Antibody Fv replacements at the interface with a TrmB domain protein

The target is a transcription regulator TrmB N-terminal domain-containing protein from Chloroflexota.

Target sequence: MFGSKQGKQQRLDQYEALLAETPLTAAELAYRLGVPRSTVIRDLPLLEERGLLLSEDEEGRLHMFRRWW

Starting heavy and light chains, each numbered sequentially: VH: QVQLQQWGAGLLKPSETLSLTCAVYGGSVSGSTWSWIRQPPGKGLEWIGEIDPNRNPDYNPSLKSRVTMSVDTSKNQFSLKVSSVTAADTAVYFCARGSNPLAPMDVWGKGTTVTVSS VL: QSVLTQPPSASGTPGQRVSISCSGSSSKVRILGVWWYQQLPGTAPKLLIFENRKRPSGVPDRFSGSKSGTSASLAISGLRSEDEADYYCAADVFGVAGIVFGTGTKVTVL

Folding the sequences together gives this model.
Amino acid sequence: MFGSKQGKQQRLDQYEALLAETPLTAAELAYRLGVPRSTVIRDLPLLEERGLLLSEDEEGRLHMFRRWW
Amino acid sequence: QVQLQQWGAGLLKPSETLSLTCAVYGGSVSGSTWSWIRQPPGKGLEWIGEIDPNRNPDYNPSLKSRVTMSVDTSKNQFSLKVSSVTAADTAVYFCARGSNPLAPMDVWGKGTTVTVSS
Amino acid sequence: QSVLTQPPSASGTPGQRVSISCSGSSSKVRILGVWWYQQLPGTAPKLLIFENRKRPSGVPDRFSGSKSGTSASLAISGLRSEDEADYYCAADVFGVAGIVFGTGTKVTVL
Repeated sequence: MFGSKQGKQQRLDQYEALLAETPLTAAELAYRLGVPRSTVIRDLPLLEERGLLLSEDEEGRLHMFRRWW
Repeated sequence: QVQLQQWGAGLLKPSETLSLTCAVYGGSVSGSTWSWIRQPPGKGLEWIGEIDPNRNPDYNPSLKSRVTMSVDTSKNQFSLKVSSVTAADTAVYFCARGSNPLAPMDVWGKGTTVTVSS
Repeated sequence: QSVLTQPPSASGTPGQRVSISCSGSSSKVRILGVWWYQQLPGTAPKLLIFENRKRPSGVPDRFSGSKSGTSASLAISGLRSEDEADYYCAADVFGVAGIVFGTGTKVTVL
């Protein structure tokens, strides 16, 4: 199982759930999901396509906000 | 403390395949992400790619068609191949460890000079 | 090919503060998680800063990083002769696979 592809929609759901609890860096997201950091970086625009905004703080943590418009 | 030793052929002719190996000491190749980076003479650093032993590698898009990286867990090593080399591939090549959540390249090998004759 | 822009050089006298900028080639390049590397002559790069401003164990606190908007900066306070080296930023770019390095800055201690 480790090393199997996760479905893209499952990864996006997991990012959303994790970021709803606390801001995390791309590296921390990668660690929690068991995927390379590059996969997380590649996925971020798709997460924003769900109507979310991602903002990075001074320590690299991504803060998630739901776009109202 | 993790240390990296690297080796490979240093002088190549155009069209040959560059092949470099990096051995991991003081840690397991299975425990981290591993990278290759190169630096042409007098120029800056260029990321070539990274590999996780359990996943497909990610490569720099400009090099992807010519690059293959692999891991040998039984020897605790990882490797780089660059096919169809030209003089533009002349550089010092570094292997490096990436550790989460720290950084993708927090421990570096000493570098291997590769010269492609013109 | 994406690249992060740095000034080609910076200089100072011992004890001074030197700052090095790092930014994408346009305002549309969103950089994430900036790292800084020091490369002493003839050696491999050494990690100084990760995740914009964090220092690994063993890096003196006179090295500091920051990021504001789409631009990042490395500052060296209390400049010493041993700080004479090339400095590279590196970052992820939003939506782009792979690490992008900066063009490099040669720091000279006068």

All structures and outcomes here are computed predictions, and none has been tested by experiment.

How do heavy p.Arg55Gly, heavy p.Asn56Arg and light p.Ile99Thr alter the interaction with the target? The predicted interaction is diminished, so the starting design remains the parent sequence. In CDR-H2, heavy Arg55 rests against target Pro36, a contact glycine gives up. Heavy position 56 makes no lasting contact either way, and light Thr99 loses a faint touch on target Arg37. No single replacement can be blamed.

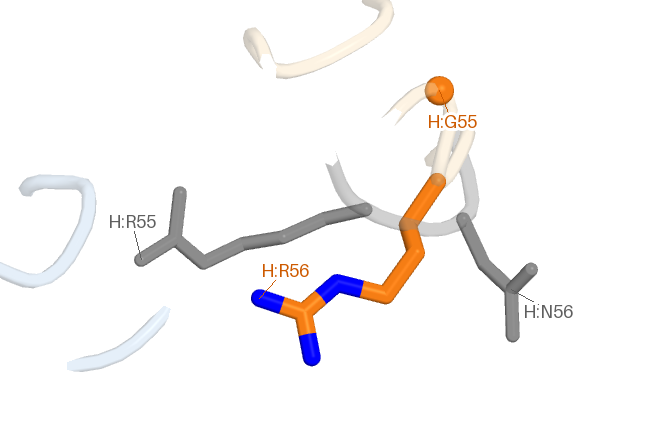
Heavy p.Arg55Gly and p.Asn56Arg, with the old binder laid onto the new pose, old side chains gray and new ones orange; target residues, blue elsewhere, are too distant to appear. Here and below, any dashes link polar atoms that lie close in one sampled model; the discussion ignores those that don't recur across predictions.

Do heavy p.Asn56Arg, light p.Val29Ile and light p.Gly98Leu make the binder less effective? No, it is predicted to be more effective, and this variant becomes the parent sequence. None of these positions steadily contacts the target, before or after. Elsewhere, light Asn52 gains packing against target Glu58 while light Trp35 loses it against target Arg37. The contacts do not explain the gain.

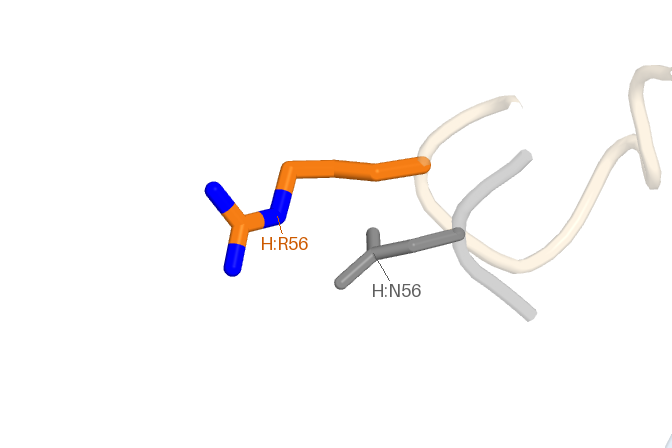
Heavy p.Asn56Arg, with no target residue near enough to draw.

Say we engineer in light p.Leu32Tyr and p.Ala97Leu: gain, loss or no real change in binding? A large predicted loss. In the parent sequence, light Leu32 lies against target Glu56 and light Ala97 against target Arg42. The variant cannot be placed reliably on the target. Both new side chains are larger, so crowding is one possible cause.

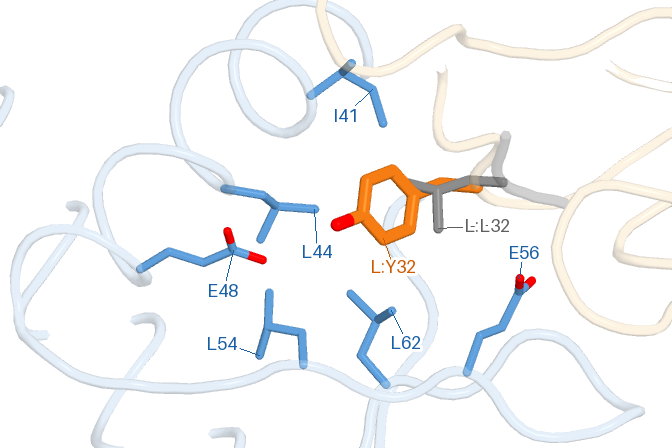
Light p.Leu32Tyr with target Ile41, Leu44, Glu48 and Glu56.

Do light p.Arg53Lys and p.Asp92Phe reduce how well the binder holds on? Yes, the modelled hold is greatly reduced. In CDR-L2, lysine preserves arginine's salt bridges to target Glu58 and Glu59. In CDR-L3, phenylalanine still meets target Ile41, but only leans on target Arg37, with which aspartate forms a salt bridge. Losing that charge pair is the likelier cause, although neither replacement is tested alone.

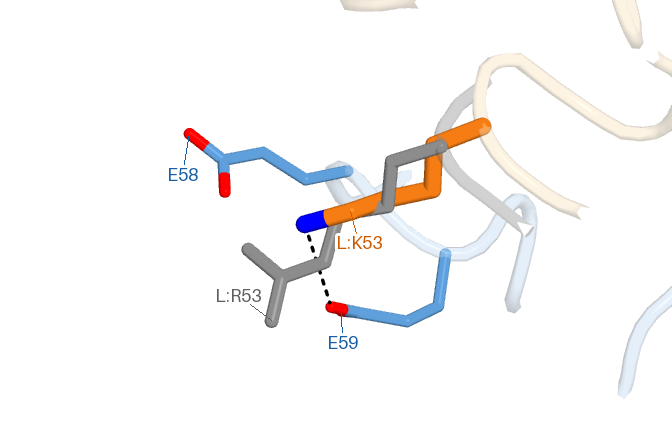
Light p.Arg53Lys with target Glu58 and Glu59.

What do heavy p.Asp58Arg, light p.Gly33Arg and light p.Ala97Lys do to the interaction? It is predicted to be sharply diminished, and the binder sits differently. Heavy position 58 loses its hydrogen bond to target Ser38 and salt bridge to target Arg42. Light Arg33 trades glycine's backbone bond to target Glu56 for contacts with target Glu48, Leu53 and Leu54, while light position 97 moves from target Arg42 to Glu56 and Glu58. Added positive charge near target Arg42 may disfavor the original arrangement.

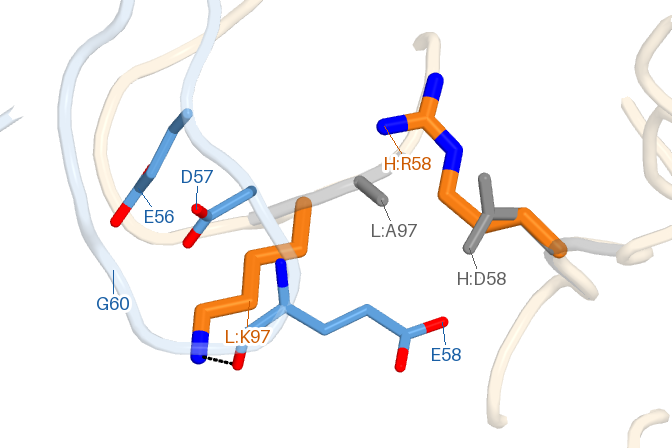
Light p.Ala97Lys and heavy p.Asp58Arg, with the old binder laid onto the new pose, and target Glu56, Asp57, Glu58 and Gly60.

Do heavy p.Arg55Gly and p.Pro104Ala render the binder less effective? No, computed binding improves, and both join the parent sequence. Glycine again gives up target Pro36, while alanine in CDR-H3 grazes target Arg37 just as proline does. Light Lys54 gains packing against target Glu59. Heavy Arg55 thus appears dispensable here, though the contacts offer little explanation for the improvement.

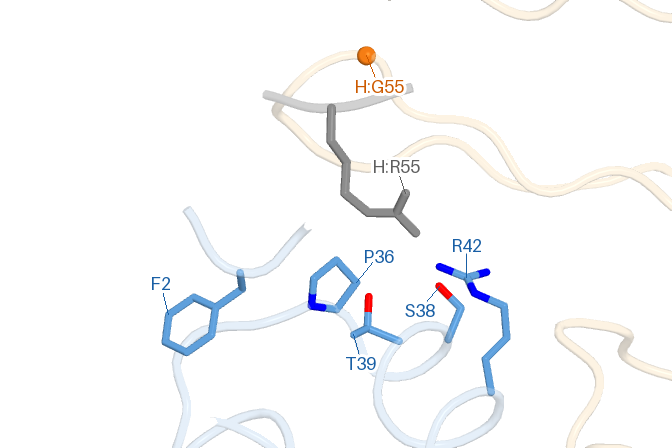
Heavy p.Arg55Gly with target Pro36, Ser38, Thr39 and Arg42.

Suppose we introduce heavy p.Gly98Ser and p.Ala103Pro with light p.Glu51Asp and p.Ile99Thr: gain, loss or no real change? A predicted gain, and all four are carried forward. In CDR-H3, heavy Ser98 adds a hydrogen bond to target Arg37 where glycine has no steady contact, and heavy Pro103 keeps alanine's packing against target Ala27. The shorter light Asp51 loses a hydrogen bond to target Thr25, and light Thr99 brushes target Arg37.

The serine bond may help, as may new packing of heavy Pro53, Arg56 and Asn100 against target Pro36, Arg42 and Tyr31, respectively. All three replacements of the first variant are now in the parent sequence, which shows how much an outcome depends on the accompanying changes.

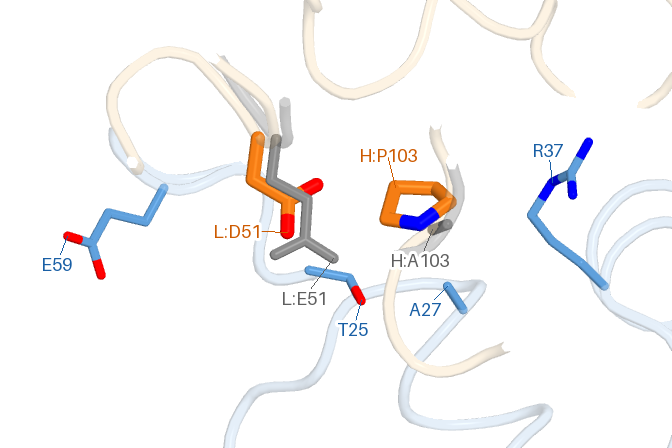
Light p.Glu51Asp and heavy p.Ala103Pro with target Thr25, Ala27, Arg37 and Glu59.

Do heavy p.Leu102Phe, light p.Phe94Leu and light p.Gly95Ile loosen the binder's hold? Yes, the predicted hold is far weaker. Light Phe94 covers target Leu44, Pro45, Glu48 and Leu54, whereas leucine reaches only target Ile41 and Pro45. Light Ile95 loses glycine's backbone hydrogen bond with target Ile41, and heavy position 102 skims target Ala27 either way. CDR-L3 probably needs a broad ring and a flexible glycine to fit this helix.

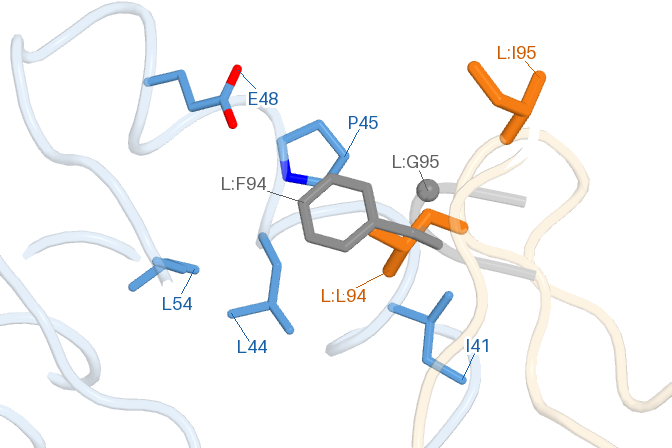
Light p.Phe94Leu and p.Gly95Ile with target Ile41, Leu44, Pro45, Glu48 and Leu54.

How do heavy p.Asn100Ile, light p.Arg30Tyr and light p.Asp92Trp alter the interaction? It is greatly diminished in the prediction, with no dependable bound arrangement. In the parent sequence, heavy Asn100 bonds to the backbone of target Val35, light Arg30 pairs with target Glu48, and light Asp92 pairs with target Arg37. The new side chains cannot reproduce these links, which plausibly explains the loss.

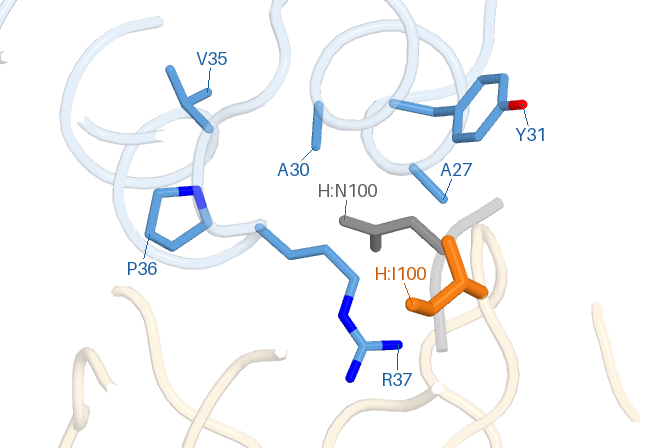
Heavy p.Asn100Ile with target Tyr31, Val35 and Arg37.

Is the binder less effective with heavy p.Asn100Leu and p.Leu102Arg plus light p.Ile31Arg and p.Ala97Met? Yes, it is predicted to be much less effective, and its placement is uncertain. Of the original residues, only heavy Asn100 is well engaged, with target Tyr31 and Val35. Leucine lacks its hydrogen-bonding amide, though the three longer side chains at marginal contacts could also interfere.

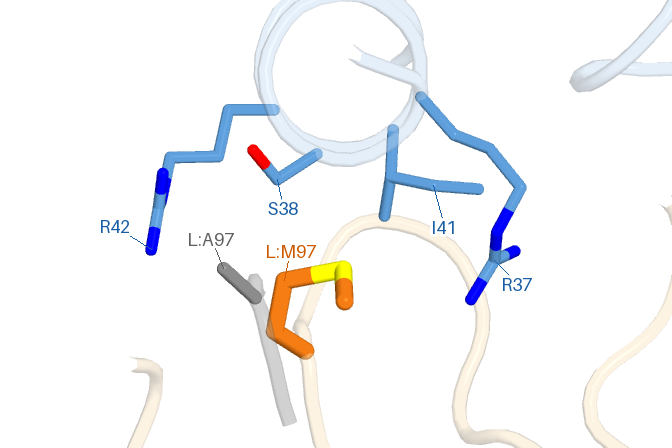
Light p.Ala97Met with target Arg37, Ser38, Ile41 and Arg42.

Say we build in heavy p.Asn100Trp and light p.Asp51Tyr: gain, loss or no real change? A large computed loss. Tryptophan spreads over target Ala27, Glu28 and Tyr31 but drops the bond to target Val35. Tyrosine presses against target Gly60, which aspartate only grazes, and heavy Asp52 and Pro53 lose their packing with target Pro36. Extra aromatic surface apparently does not repay what is lost.

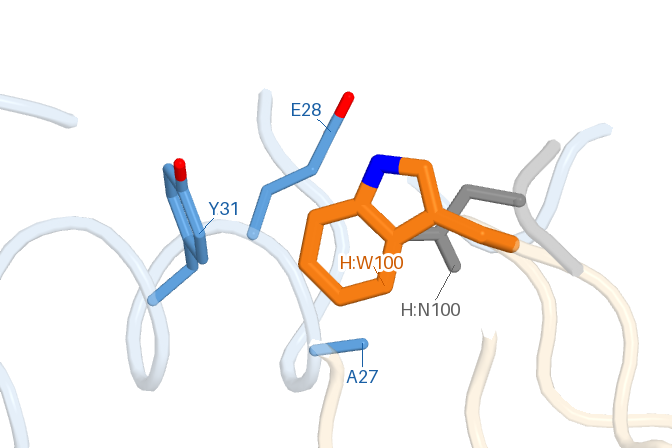
Heavy p.Asn100Trp, with the old binder laid onto the new pose, and target Ala27, Glu28 and Tyr31.

Do light p.Gly33Tyr, p.Asp51Lys, p.Arg53His and p.Val96Met reduce the hold on the target? Yes, the expected hold falls steeply, and no reliable complex emerges. Light Asp51 and Val96 make only glancing contacts in the parent sequence. Likelier causes are tyrosine crowding the backbone bond from light Gly33 to target Glu56, and mostly neutral histidine forfeiting the salt bridges to target Glu58 and Glu59.

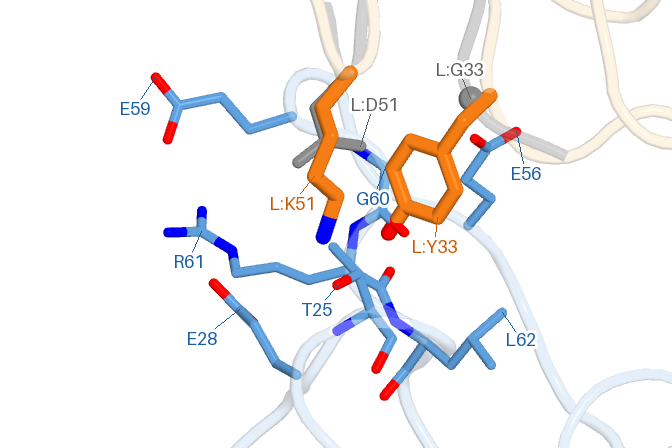
Light p.Gly33Tyr and p.Asp51Lys, laid onto the parent sequence's pose, with target Thr25, Glu56 and Glu59.

How does the interaction respond to heavy p.Arg56Ser, heavy p.Pro103Ala and light p.Asp51Glu? It is predicted to be diminished. Serine removes a like-charge encounter with target Arg42, but also the packing there. Heavy position 103 shifts from target Ala27 to Arg37, and light Glu51 regains its bond to target Thr25. Meanwhile, target Arg37 loses its polar links to heavy Glu50 and Ser98, which may outweigh those benefits.

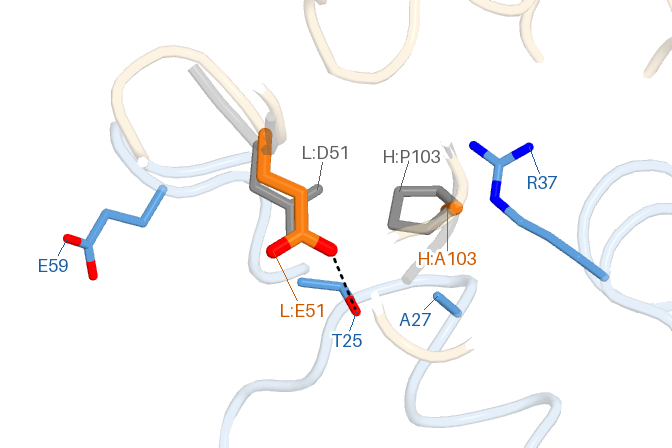
Light p.Asp51Glu and heavy p.Pro103Ala with target Thr25, Ala27, Arg37 and Glu59.

Do heavy p.Asn54Val and light p.Asp51His make binding less effective? Yes, modelled binding is far less effective. Valine loses a slight touch on target Pro36, and histidine settles against target Thr25, which aspartate only skims. Heavy Arg56 takes over target Pro36 from heavy Asp52 and Pro53. This suggests a rearranged CDR-H2, but the contacts do not readily explain so large a drop.

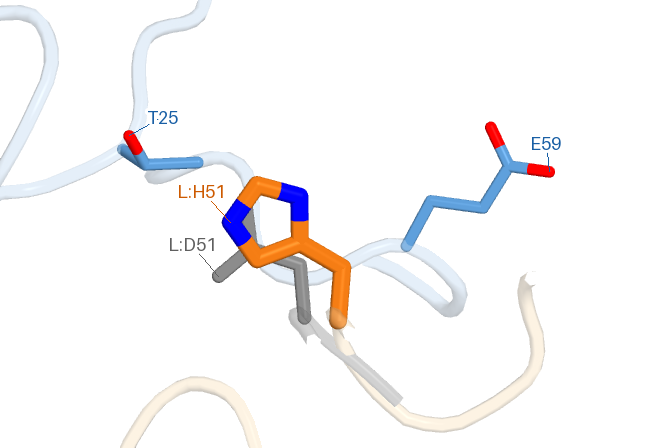
Light p.Asp51His with target Thr25 and Glu59.

Suppose we make heavy p.Glu50Trp, p.Pro53Ile and p.Pro101Met: gain, loss or no real change? A predicted loss. Tryptophan exchanges a salt bridge with target Arg37 for packing against target Ser38. Isoleucine keeps target Pro36, while methionine keeps target Tyr31 but not Glu28. Heavy Ser98 and Asn100 also lose their hydrogen bonds, so a thinner polar network is a reasonable explanation.

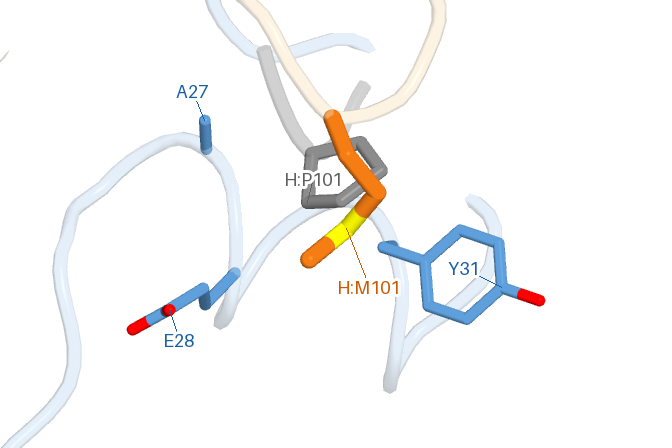
Heavy p.Pro101Met with target Ala27, Glu28 and Tyr31.

Is the hold reduced by light p.Arg30Pro, p.Asp51Tyr, p.Asn52Gly and p.Arg53Asp? Yes, the predicted hold is much reduced, with no trustworthy placement. Light Arg30 normally pairs with target Glu48, while light Asn52 and Arg53 grip the acidic target loop from Asp57 to Glu59, which light Asp51 merely brushes. Removing both positive charges and facing that loop with another acid probably turns attraction into repulsion.

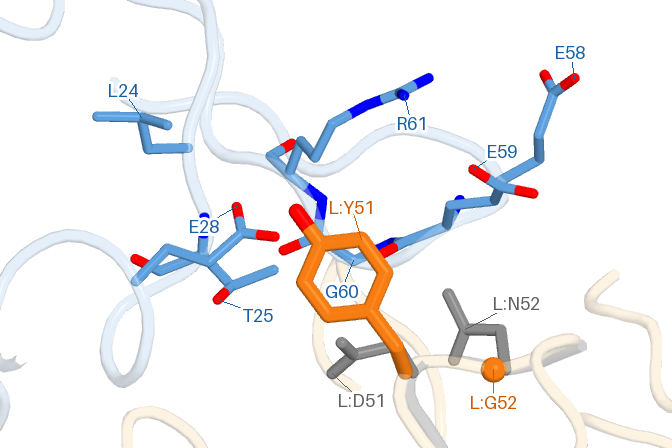
Light p.Asp51Tyr and p.Asn52Gly, laid onto the parent sequence's pose, with target Thr25, Glu58, Glu59 and Gly60.

How do heavy p.Glu50Asp and p.Pro101Ala with light p.Asp51Asn and p.Phe94Tyr alter the interaction? The computed interaction is diminished. Heavy Asp50 keeps the charge but seems too short to bridge to target Arg37, and heavy Ala101 loses proline's packing against target Glu28 and Tyr31. Light position 51 stays marginal. Light Tyr94 adds hydrogen bonds to target Glu48 and the Leu44 backbone, but no longer packs against target Glu48 or Leu54.

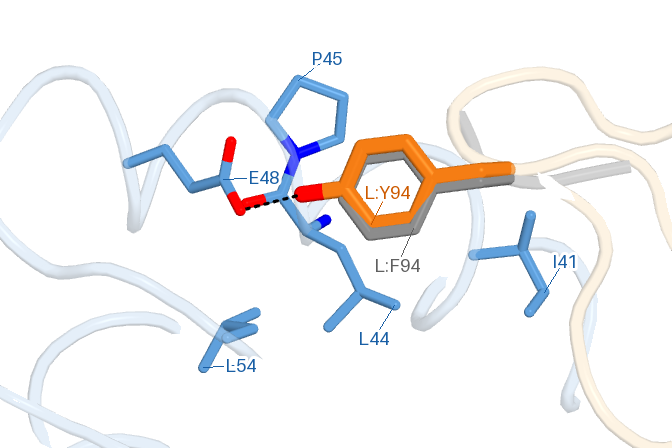
Light p.Phe94Tyr with target Leu44, Pro45, Glu48 and Leu54.

Do heavy p.Pro53Asn and p.Asn100Phe with light p.Leu32Arg and p.Asp51Leu render the binder less effective? Yes, far less in the prediction, which yields no convincing complex. In the parent sequence, heavy Pro53 meets target Pro36, light Asp51 is peripheral, and light Leu32 now nestles against target Ile41 and Leu44. A charge on that hydrophobic patch could be costly, as could removing the heavy Asn100 amide.

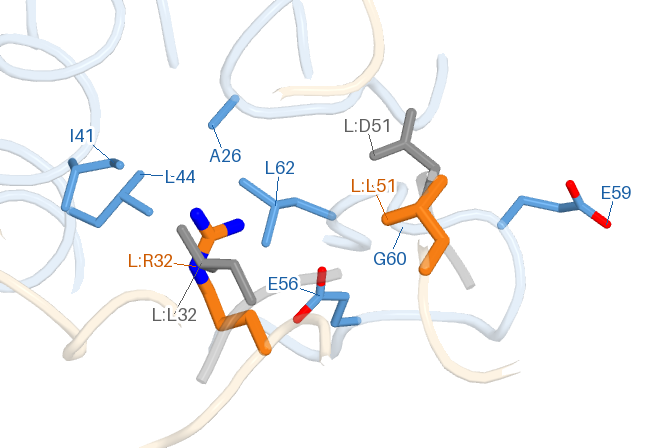
Light p.Leu32Arg and p.Asp51Leu with target Ile41, Leu44, Glu56 and Glu59.

The best design overall is the seventh variant, predicted to bind far better than the start. It carries heavy p.Arg55Gly, p.Asn56Arg, p.Gly98Ser, p.Ala103Pro and p.Pro104Ala, with light p.Val29Ile, p.Glu51Asp, p.Gly98Leu and p.Ile99Thr.

Final sequence: VH: QVQLQQWGAGLLKPSETLSLTCAVYGGSVSGSTWSWIRQPPGKGLEWIGEIDPNGRPDYNPSLKSRVTMSVDTSKNQFSLKVSSVTAADTAVYFCARSSNPLPAMDVWGKGTTVTVSS VL: QSVLTQPPSASGTPGQRVSISCSGSSSKIRILGVWWYQQLPGTAPKLLIFDNRKRPSGVPDRFSGSKSGTSASLAISGLRSEDEADYYCAADVFGVALTVFGTGTKVTVL

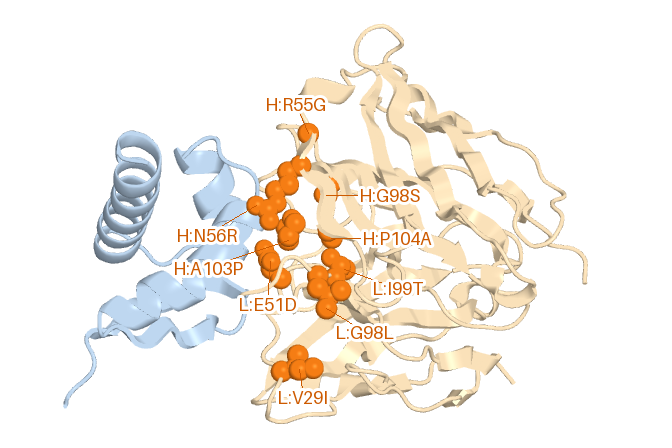
The final complex, with the target pale blue, the binder pale orange and side chains that differ from the start as orange spheres.

Since every variant combines replacements, the preferences of individual positions are inferences. The predictions favor matching both of the target's charged regions. Target Arg37 and Arg42 suit acids at light Asp92, heavy Glu50 and heavy Asp58, supported by heavy Ser98. Target Glu48, Glu56, Glu58 and Glu59 suit positive charges at light Arg30, Lys67 and Arg53, with light Asn52 bonding to the nearby backbone.

The predictions also favor hydrophobic light Leu32 and Phe94 against the helix bearing target Ile41 and Leu44, and glycines at light positions 33 and 95 for close backbone bonds. In CDR-H3, they favor the amide of heavy Asn100 and the compact packing of heavy Pro101 and Pro103. They disfavor removing or reversing paired charges, enlarging those glycines, and trading a well-placed polar side chain for hydrophobic bulk.